Researcher: The target is a bacterial helix-turn-helix transcriptional regulator, possibly just one domain of it, and the binder is a nanobody.

Target sequence: MPPGKPKFIPLADRKNYHRFEDVIGCKWSSSVVAAVAGGVTRPGELERFIPGISTKILNERLRKLVDFGVLTRSEQPGLPARVDYGLTEAGKKLATLLDQVRLLNLEHPAPES

Starting nanobody sequence: QVQLQESGGGLVQPGGSLRLSCAASGDFNLFWLMGWYRQAPGHQRELVAVKNSLGFERYTESVKGRFTISRDNARKMVYLQMNSLKPEDTAVYYCNAIKPVPPGSYPYYKQYWGQGTQVTVSS

Co-folded model of the target and the binder:
């Protein structure tokens, strides 16, 4: 058997390889994406918009979503500095995929338990 | 609390046009997925058109090219422009809004429905 090319996706890059699946499967990340898609762009507004999310979890999710290329972060100088989040092109596509999942649930409701 | 109110239905001849309107009130939010569904007697309710806040649209095949969904988020309005109407389009048309709900609430969305408006296409 000839040796094939090694699979060269390092473990750290495997997380990036599944990044959109991680957003879809994470309730906090998908809620943040939905809120930003709706124009909720400031961390304080996001925390109020997503009941039950802690400041720590929100900040962790925002950081990951920027690192995943789903969100943009802009910081304006000032006292205090103003931070705004937006959607990248990939983030807009992901937000639309989440809407399609909601449509799927509507079109094919779970069987009555 | 969100309420949806449809208007614009009526009787029209084949080939005619109607514009349906849906006014949303209450805690309506711009990122909700909005749409139109219809139900003819003896049939199940079916999707007609949906539109999200980012420009995604989807139409059932039988209305593509004839119907156009649009949104006016500032006025909390959703519209369905129906052109080239056919007798098969006769139904009660319902406005629908899908609100994503916070984590810990299953399902992770909530639906709101209007009361419906009758569209009748006959000669």
């Amino acid at each position: 058997m000839p040796p094939g090319k090694p699979k060269f996706i390092p473990l750290a890059d495997r997380k990036n390889y599944h990044r959109f699946e991680d957003v879809i499967g994470c309730k906090w990340s998908s809620s943040v994406v939905a809120a930003v898609a709706g124009g909720v762009t400031r961390p304080g507004e996001l925390e109020r918009f997503i009941p039950g999310i802690s400041t720590k979890i929100l900040n962790e999710r925002l950081r990951k979503l920027v690192d995943f290329g789903v969100l943009t972060r802009s910081e304006q100088p000032g006292l205090p500095a103003r931070v705004d989040y937006g959607l990248t092109e990939a983030g807009k596509k992901l937000a639309t995929l989440l809407d399609q999942v909601r449509l799927l649930n509507l079109e094919h409701p779970a069987p009555e338990s | 609390q969100v309420q949806l109110q449809e208007s614009g239905g009526g009787l029209v001849q084949p080939g005619g046009s109607l514009r349906l309107s849906c006014a949303a009130s209450g805690d309506f939010n711009l990122f909700w997925l909005m749409g139109w569904y219809r139900q003819a007697p003896g049939h199940q309710r079916e999707l007609v058109a949906v539109k999200n806040s980012l420009g995604f649209e989807r139409y059932t095949e039988s209305v593509k090219g004839r119907f156009t969904i649009s949104r006016d988020n500032a006025r909390k309005m959703v519209y369905l422009q129906m052109n080239s109407l056919k007798p098969e389009d006769t139904a009660v048309y319902y406005c629908n809004a899908i609100k994503p709900v916070p984590p810990g609430s299953y399902p992770y969305y909530k639906q709101y429905w209007g009361q419906g408006t009758q569209v009748t296409v006959s000669s």

Where is the site?

Modeller: It is mostly helical, spanning target residues from Lys27 to Gly38 and from Lys92 to Glu107, with a patch around Phe49 and Pro51. Numbering runs sequentially along each chain, without an antibody scheme. All the structures and binding effects here are computed predictions, not laboratory measurements.

Researcher: The starting design is the running best. Its Leu33, in CDR1, rests against target Asp99 and Leu103. If I introduce L33F, does predicted binding go down?

Modeller: Yes, it drops sharply. No reliable pose emerges, so there are no new contacts to read. A rigid aromatic ring may be too bulky for this spot against the helix.

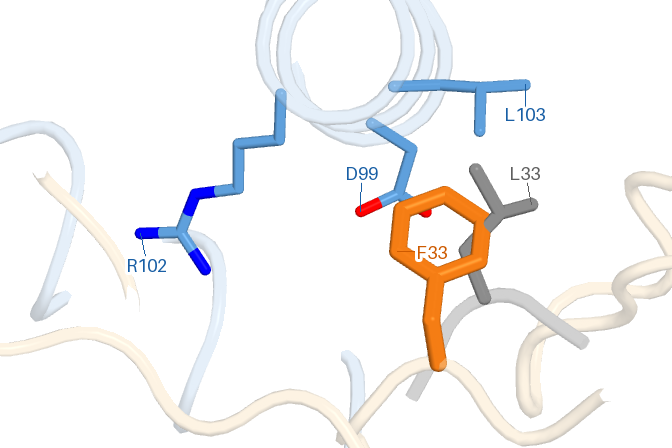
L33F is shown near target Asp99, Arg102 and Leu103, with the old side chain gray, the new one orange and target residues blue. The close-ups each come from a single predicted structure, whose polar contacts are dashed; the text follows the consensus of the predictions, so the two can differ.

Researcher: Binder Gly104, in CDR3, has no lasting contact. Is modelled binding enhanced by G104Q?

Modeller: No, it is essentially unaltered. The glutamine hydrogen-bonds to the backbone of target Pro51, but that bond may barely repay the cost of leaving water. The running best stays.

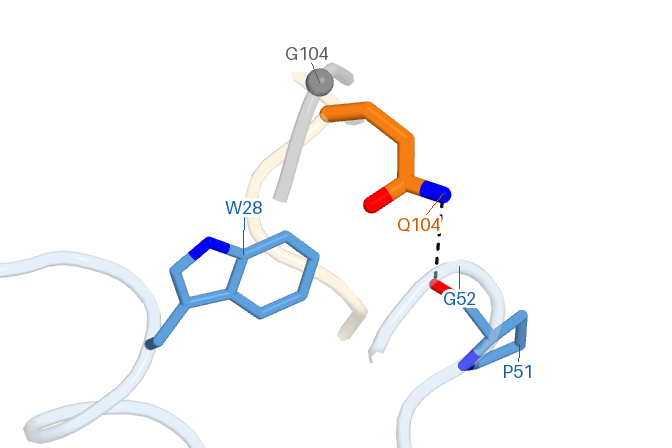
G104Q is shown with target Trp28, Pro51 and Gly52.

Researcher: Binder Arg58, in CDR2, lies against target Leu103 and forms a salt bridge with Glu107. Binder Ile98, in CDR3, touches target Leu106. What does R58K/I98P do to the predicted strength of the complex?

Modeller: It weakens it. Lys58 holds no stable contact, Pro98 meets target Arg102 instead of Leu106, and binder Val50 leaves target Leu103. Binder Phe31 and Trp32 gain contacts, apparently without compensating. Proline may reshape the base of CDR3, but this candidate cannot separate the two edits.

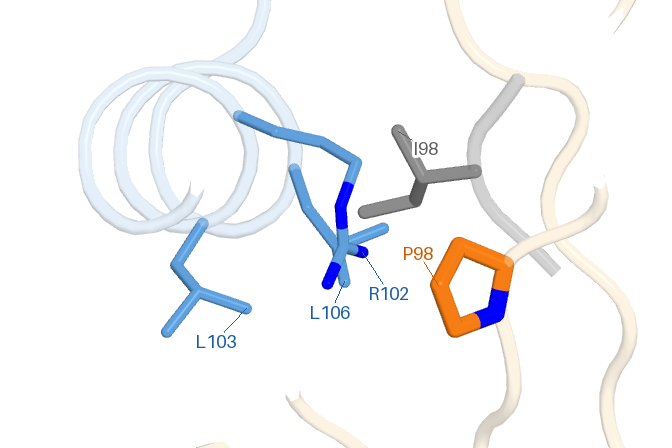
I98P is shown with target Arg102, Leu103 and Leu106.

Researcher: Take binder Arg58 again, on target Leu103 and Glu107, along with CDR3's Tyr109, which leans on target Arg102 and Asn105. What happens to binding in the R58V/Y109K candidate?

Modeller: It is predicted to fall a long way. Val58 still touches target Leu103 but cannot form the salt bridge, and Lys109 finds no regular partner. The pose shifts, and binder Asn52 loses its hydrogen bond to target Thr96. Removing a charge pair and an aromatic contact together probably loosens the grip on this helix.

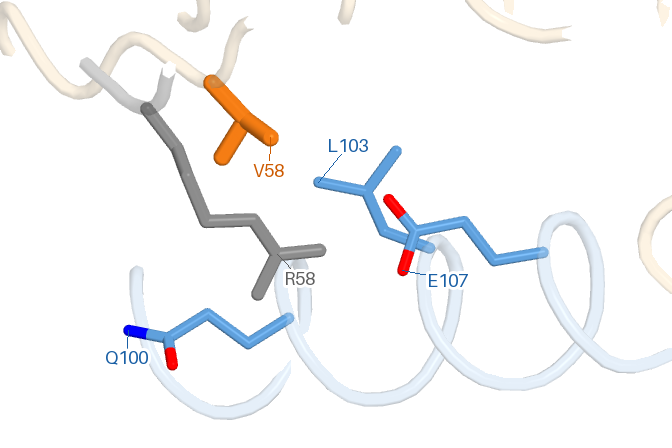
R58V is shown with target Gln100, Leu103 and Glu107.

Researcher: Binder Leu33 sits on target Asp99 and Leu103, while binder Gly104 is unengaged. Does L33M/G104S strengthen or weaken the modelled complex?

Modeller: It does neither. Met33 keeps both contacts, and Ser104 just grazes target Pro51. CDR1 picks up contacts around target Gly38, with no net benefit. Flexible methionine can presumably fit the leucine's space where phenylalanine cannot. The starting design remains the running best.

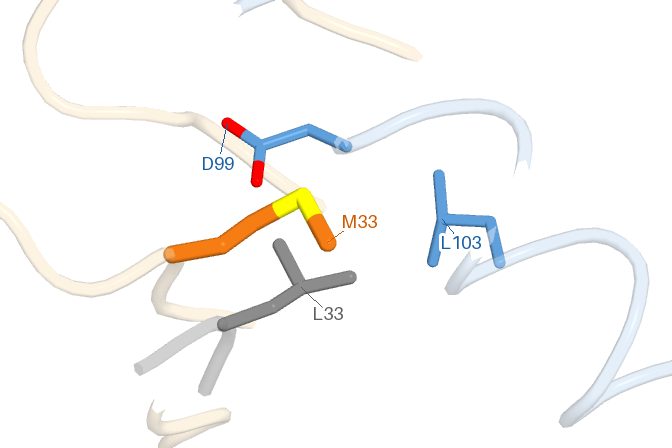
L33M is shown with target Asp99 and Leu103.

Researcher: Binder Trp32, in CDR1, makes no consistent contact. Does W32R weaken or strengthen predicted binding?

Modeller: It strengthens it. Arg32 lies against target Ala34 and Asp99 and forms a salt bridge with the aspartate. Its long side chain brings a positive charge to an acidic partner, which seems to outweigh the nearby like charge of target Arg102. This candidate becomes the running best.

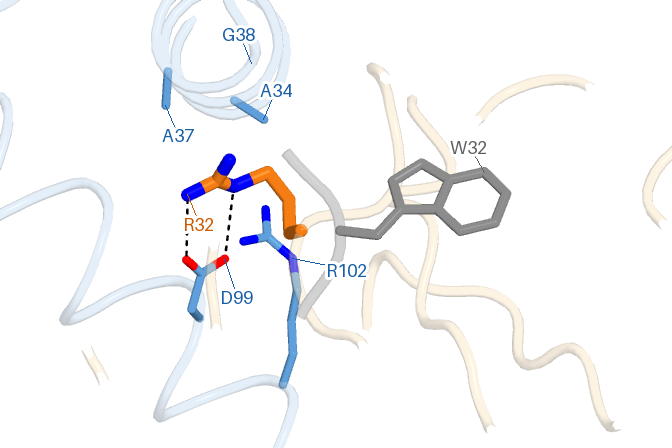
W32R is shown with target Ala34, Ala37, Gly38, Asp99 and Arg102.

Researcher: Binder Leu54, in CDR2, touches target Lys92, and binder Gly104 now brushes target Lys27. If I introduce L54F/G104R, does predicted binding go down?

Modeller: No, it goes up. Phe54 contacts target Ala37, Leu87, Lys92 and Ala95, while Arg104 only skims Pro51 and Gly52. Two hydrogen bonds also appear, from the backbone of binder Pro103 to target Lys27 and from binder Tyr106 to target Asn105. A ring filling a largely nonpolar pocket is a plausible reason, though neither edit is isolated. Both join W32R in the running best.

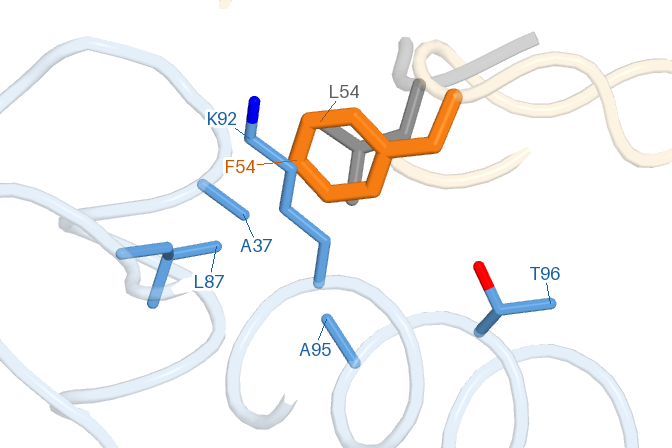
L54F is shown with target Ala37, Leu87, Lys92, Ala95 and Thr96.

Researcher: Binder Arg58 still contacts target Leu103 and Glu107, and CDR3's Val101 has no persistent partner. Is modelled binding enhanced by R58K/V101G?

Modeller: No, it is about the same. Lys58 keeps the salt bridge but leaves Leu103, and Gly101 stays unengaged. Binder Pro102, Tyr106 and Tyr108 lose contacts, and the structure does not explain why that costs so little. Neither edit is kept.

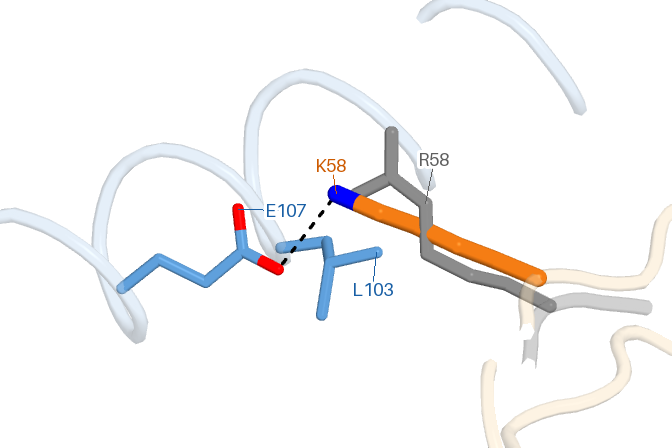
R58K is shown with target Leu103 and Glu107.

Researcher: Binder Phe54 sits among target Ala37, Leu87, Lys92 and Ala95. Binder Pro103, in CDR3, touches target Lys27, Trp28 and Ser31, with that backbone bond to Lys27. What does F54W/P103E do to the predicted strength of the complex?

Modeller: It weakens it. Trp54 keeps the same neighbours, but Glu103 disengages, and binder Tyr106 loses its bond to target Asn105. Proline's compact ring probably suits the surface by target Trp28 better than a flexible acid does, although the larger ring at binder position 54 could also contribute.

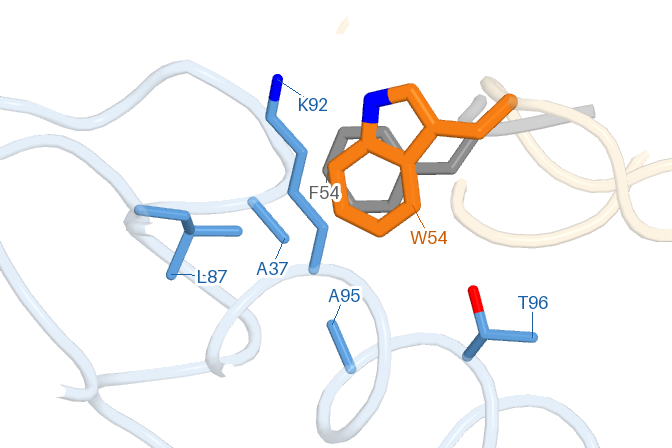
F54W is shown with target Ala37, Leu87, Lys92, Ala95 and Thr96.

Researcher: In the running best, binder Tyr109 rests on target Arg102 and Leu106. What happens to binding with Y109K alone?

Modeller: It is expected to go down. Lys109 makes no lasting contact, binder Arg32 loses its packing against target Asp99, and binder Pro102 leaves target Pro51. A flat ring can lie against both arginine and leucine, whereas lysine offers less surface and may be repelled by the arginine. This edit may also account for part of the fall with R58V/Y109K.

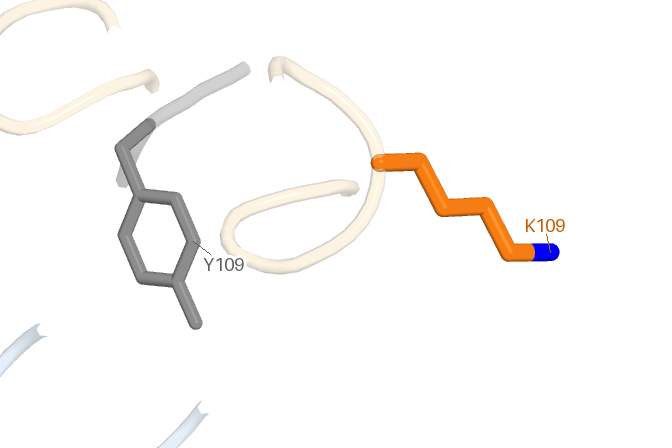
Y109K is shown with the old binder laid onto the new pose and no target residue close enough to draw.

Researcher: Back to binder Phe54, among target Ala37, Leu87, Lys92 and Ala95. Does F54Y strengthen or weaken the modelled complex?

Modeller: It weakens it. Tyr54 touches the same residues, so the local contacts do not explain the loss, though binder Tyr106 again loses its bond to target Asn105. The pocket may be a poor home for an added hydroxyl. Phenylalanine stays.

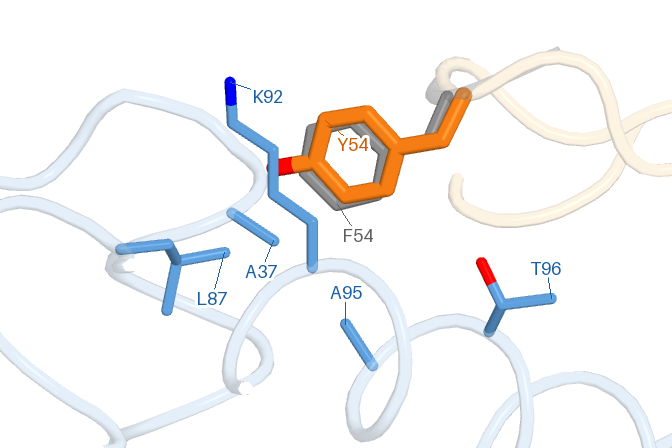
F54Y is shown with target Ala37, Leu87, Lys92, Ala95 and Thr96.

Researcher: Binder Asn52, in CDR2, hydrogen-bonds to target Thr96 and Asp99, and CDR3's Pro102 touches target Pro51. Does N52K/P102I weaken or strengthen predicted binding?

Modeller: It weakens it greatly, leaving no trustworthy pose. Lysine may be too long to replace asparagine's close hydrogen bonds, even beside an aspartate, and losing the proline may loosen CDR3. Either edit, or both, could be responsible.

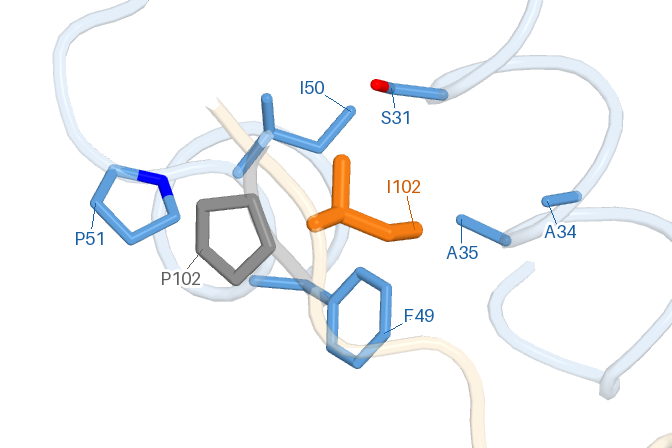
P102I is shown with target Ser31, Ala34, Ala35, Phe49, Ile50 and Pro51.

Researcher: Binder Pro100, in CDR3, now sits against target Ala34. If I introduce P100A, does predicted binding go down?

Modeller: No, it holds steady. Ala100 lightly touches target Ala34 and Arg102. Binder Pro103 loses its bond to target Lys27, while binder Tyr109 gains contact with target Asn105. A small side chain seems sufficient here, but the running best keeps its proline.

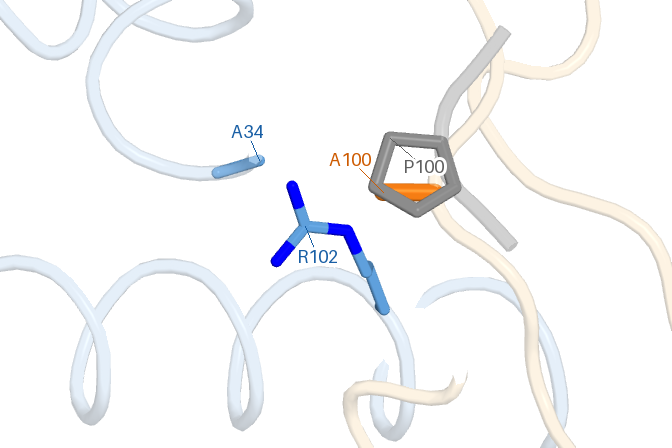
P100A is shown with target Ala34 and Arg102.

Researcher: Binder Arg58 has its contact with target Leu103 and its bridge to Glu107. Is modelled binding enhanced by R58K alone?

Modeller: No, it is essentially unaltered, so arginine stays. Lys58 preserves the bridge and gives up Leu103, suggesting that either positive side chain can serve. That points toward I98P in the earlier R58K/I98P loss, although that candidate had a different background.

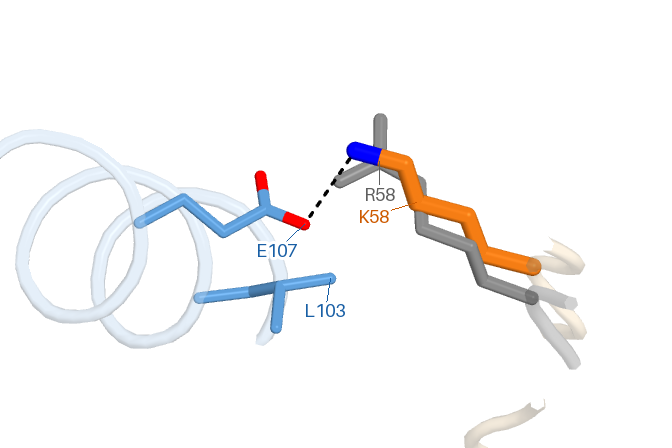
R58K is shown with target Leu103 and Glu107.

Researcher: Binder Arg32 contacts target Ala34, Ala37 and Asp99, forming its salt bridge close to Arg102. What does R32M do to the predicted strength of the complex?

Modeller: It weakens it. Met32 settles on nothing, and binder Leu30, Arg58 and Pro103 each lose a contact, despite gains by Phe31 and Ile98. Neither tryptophan nor methionine engages here, which suggests that the charge pair with target Asp99 is what holds this side chain in place.

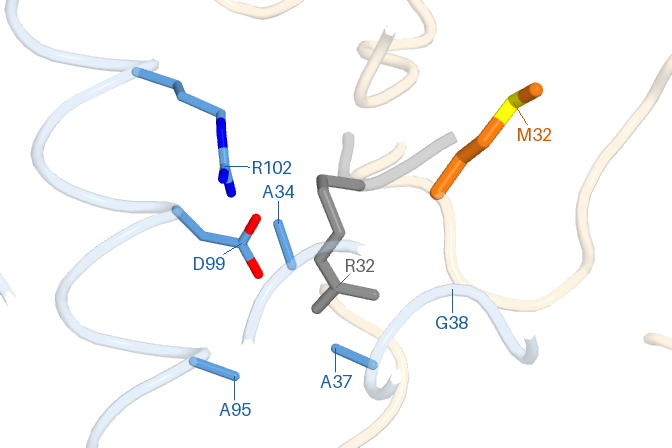
R32M is shown with target Ala34, Ala37, Gly38, Ala95, Asp99 and Arg102.

Researcher: Binder Leu30, in CDR1, lies against target Phe49. What happens to binding in the L30N candidate?

Modeller: It is predicted to go down. Asn30 still touches Phe49, but a polar amide is probably a poorer partner for that ring. The hydrogen bonds from binder Pro103 and Tyr106 also disappear.

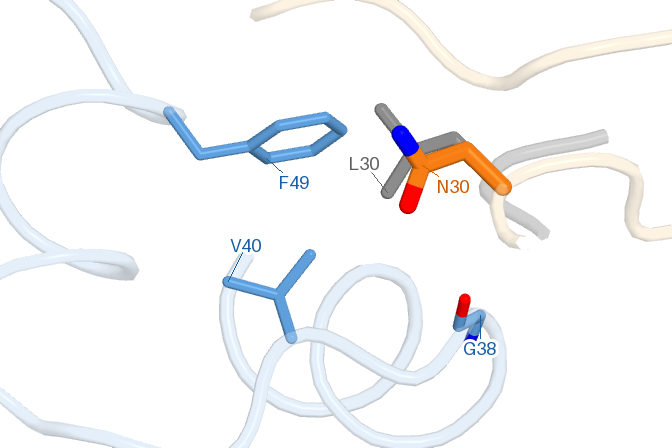
L30N is shown with target Gly38, Val40 and Phe49.

Researcher: Which design is best overall?

Modeller: The one carrying W32R/L54F/G104R. It is predicted to bind better than the start, with moderate confidence in its interface.

Final sequence: QVQLQESGGGLVQPGGSLRLSCAASGDFNLFRLMGWYRQAPGHQRELVAVKNSFGFERYTESVKGRFTISRDNARKMVYLQMNSLKPEDTAVYYCNAIKPVPPRSYPYYKQYWGQGTQVTVSS

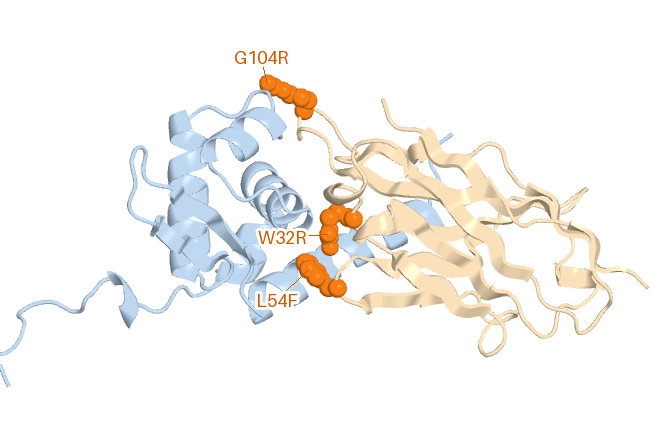
The whole final complex is shown with the target pale blue, the binder pale orange and the side chains that differ from the start as orange spheres.

Researcher: What does this target want from a binder?

Modeller: The predictions favor positive side chains facing its acidic residues: arginine at binder position 32 for target Asp99, and arginine or lysine at 58 for target Glu107. They also favor nonpolar packing, with binder Leu30 on target Phe49, Tyr109 on target Arg102 and Leu106, and Phe54 in the pocket by target Leu87. Binder position 33 takes leucine or, apparently, methionine against target Leu103.

Binder Asn52, Ile98, Pro102 and Pro103 look worth keeping, though each is changed only alongside another edit. Positions 100, 101 and 104 seem more forgiving. The predictions argue against phenylalanine at 33, an added hydroxyl at 54, a polar amide at 30, lysine at 109 and removing the charge at 32.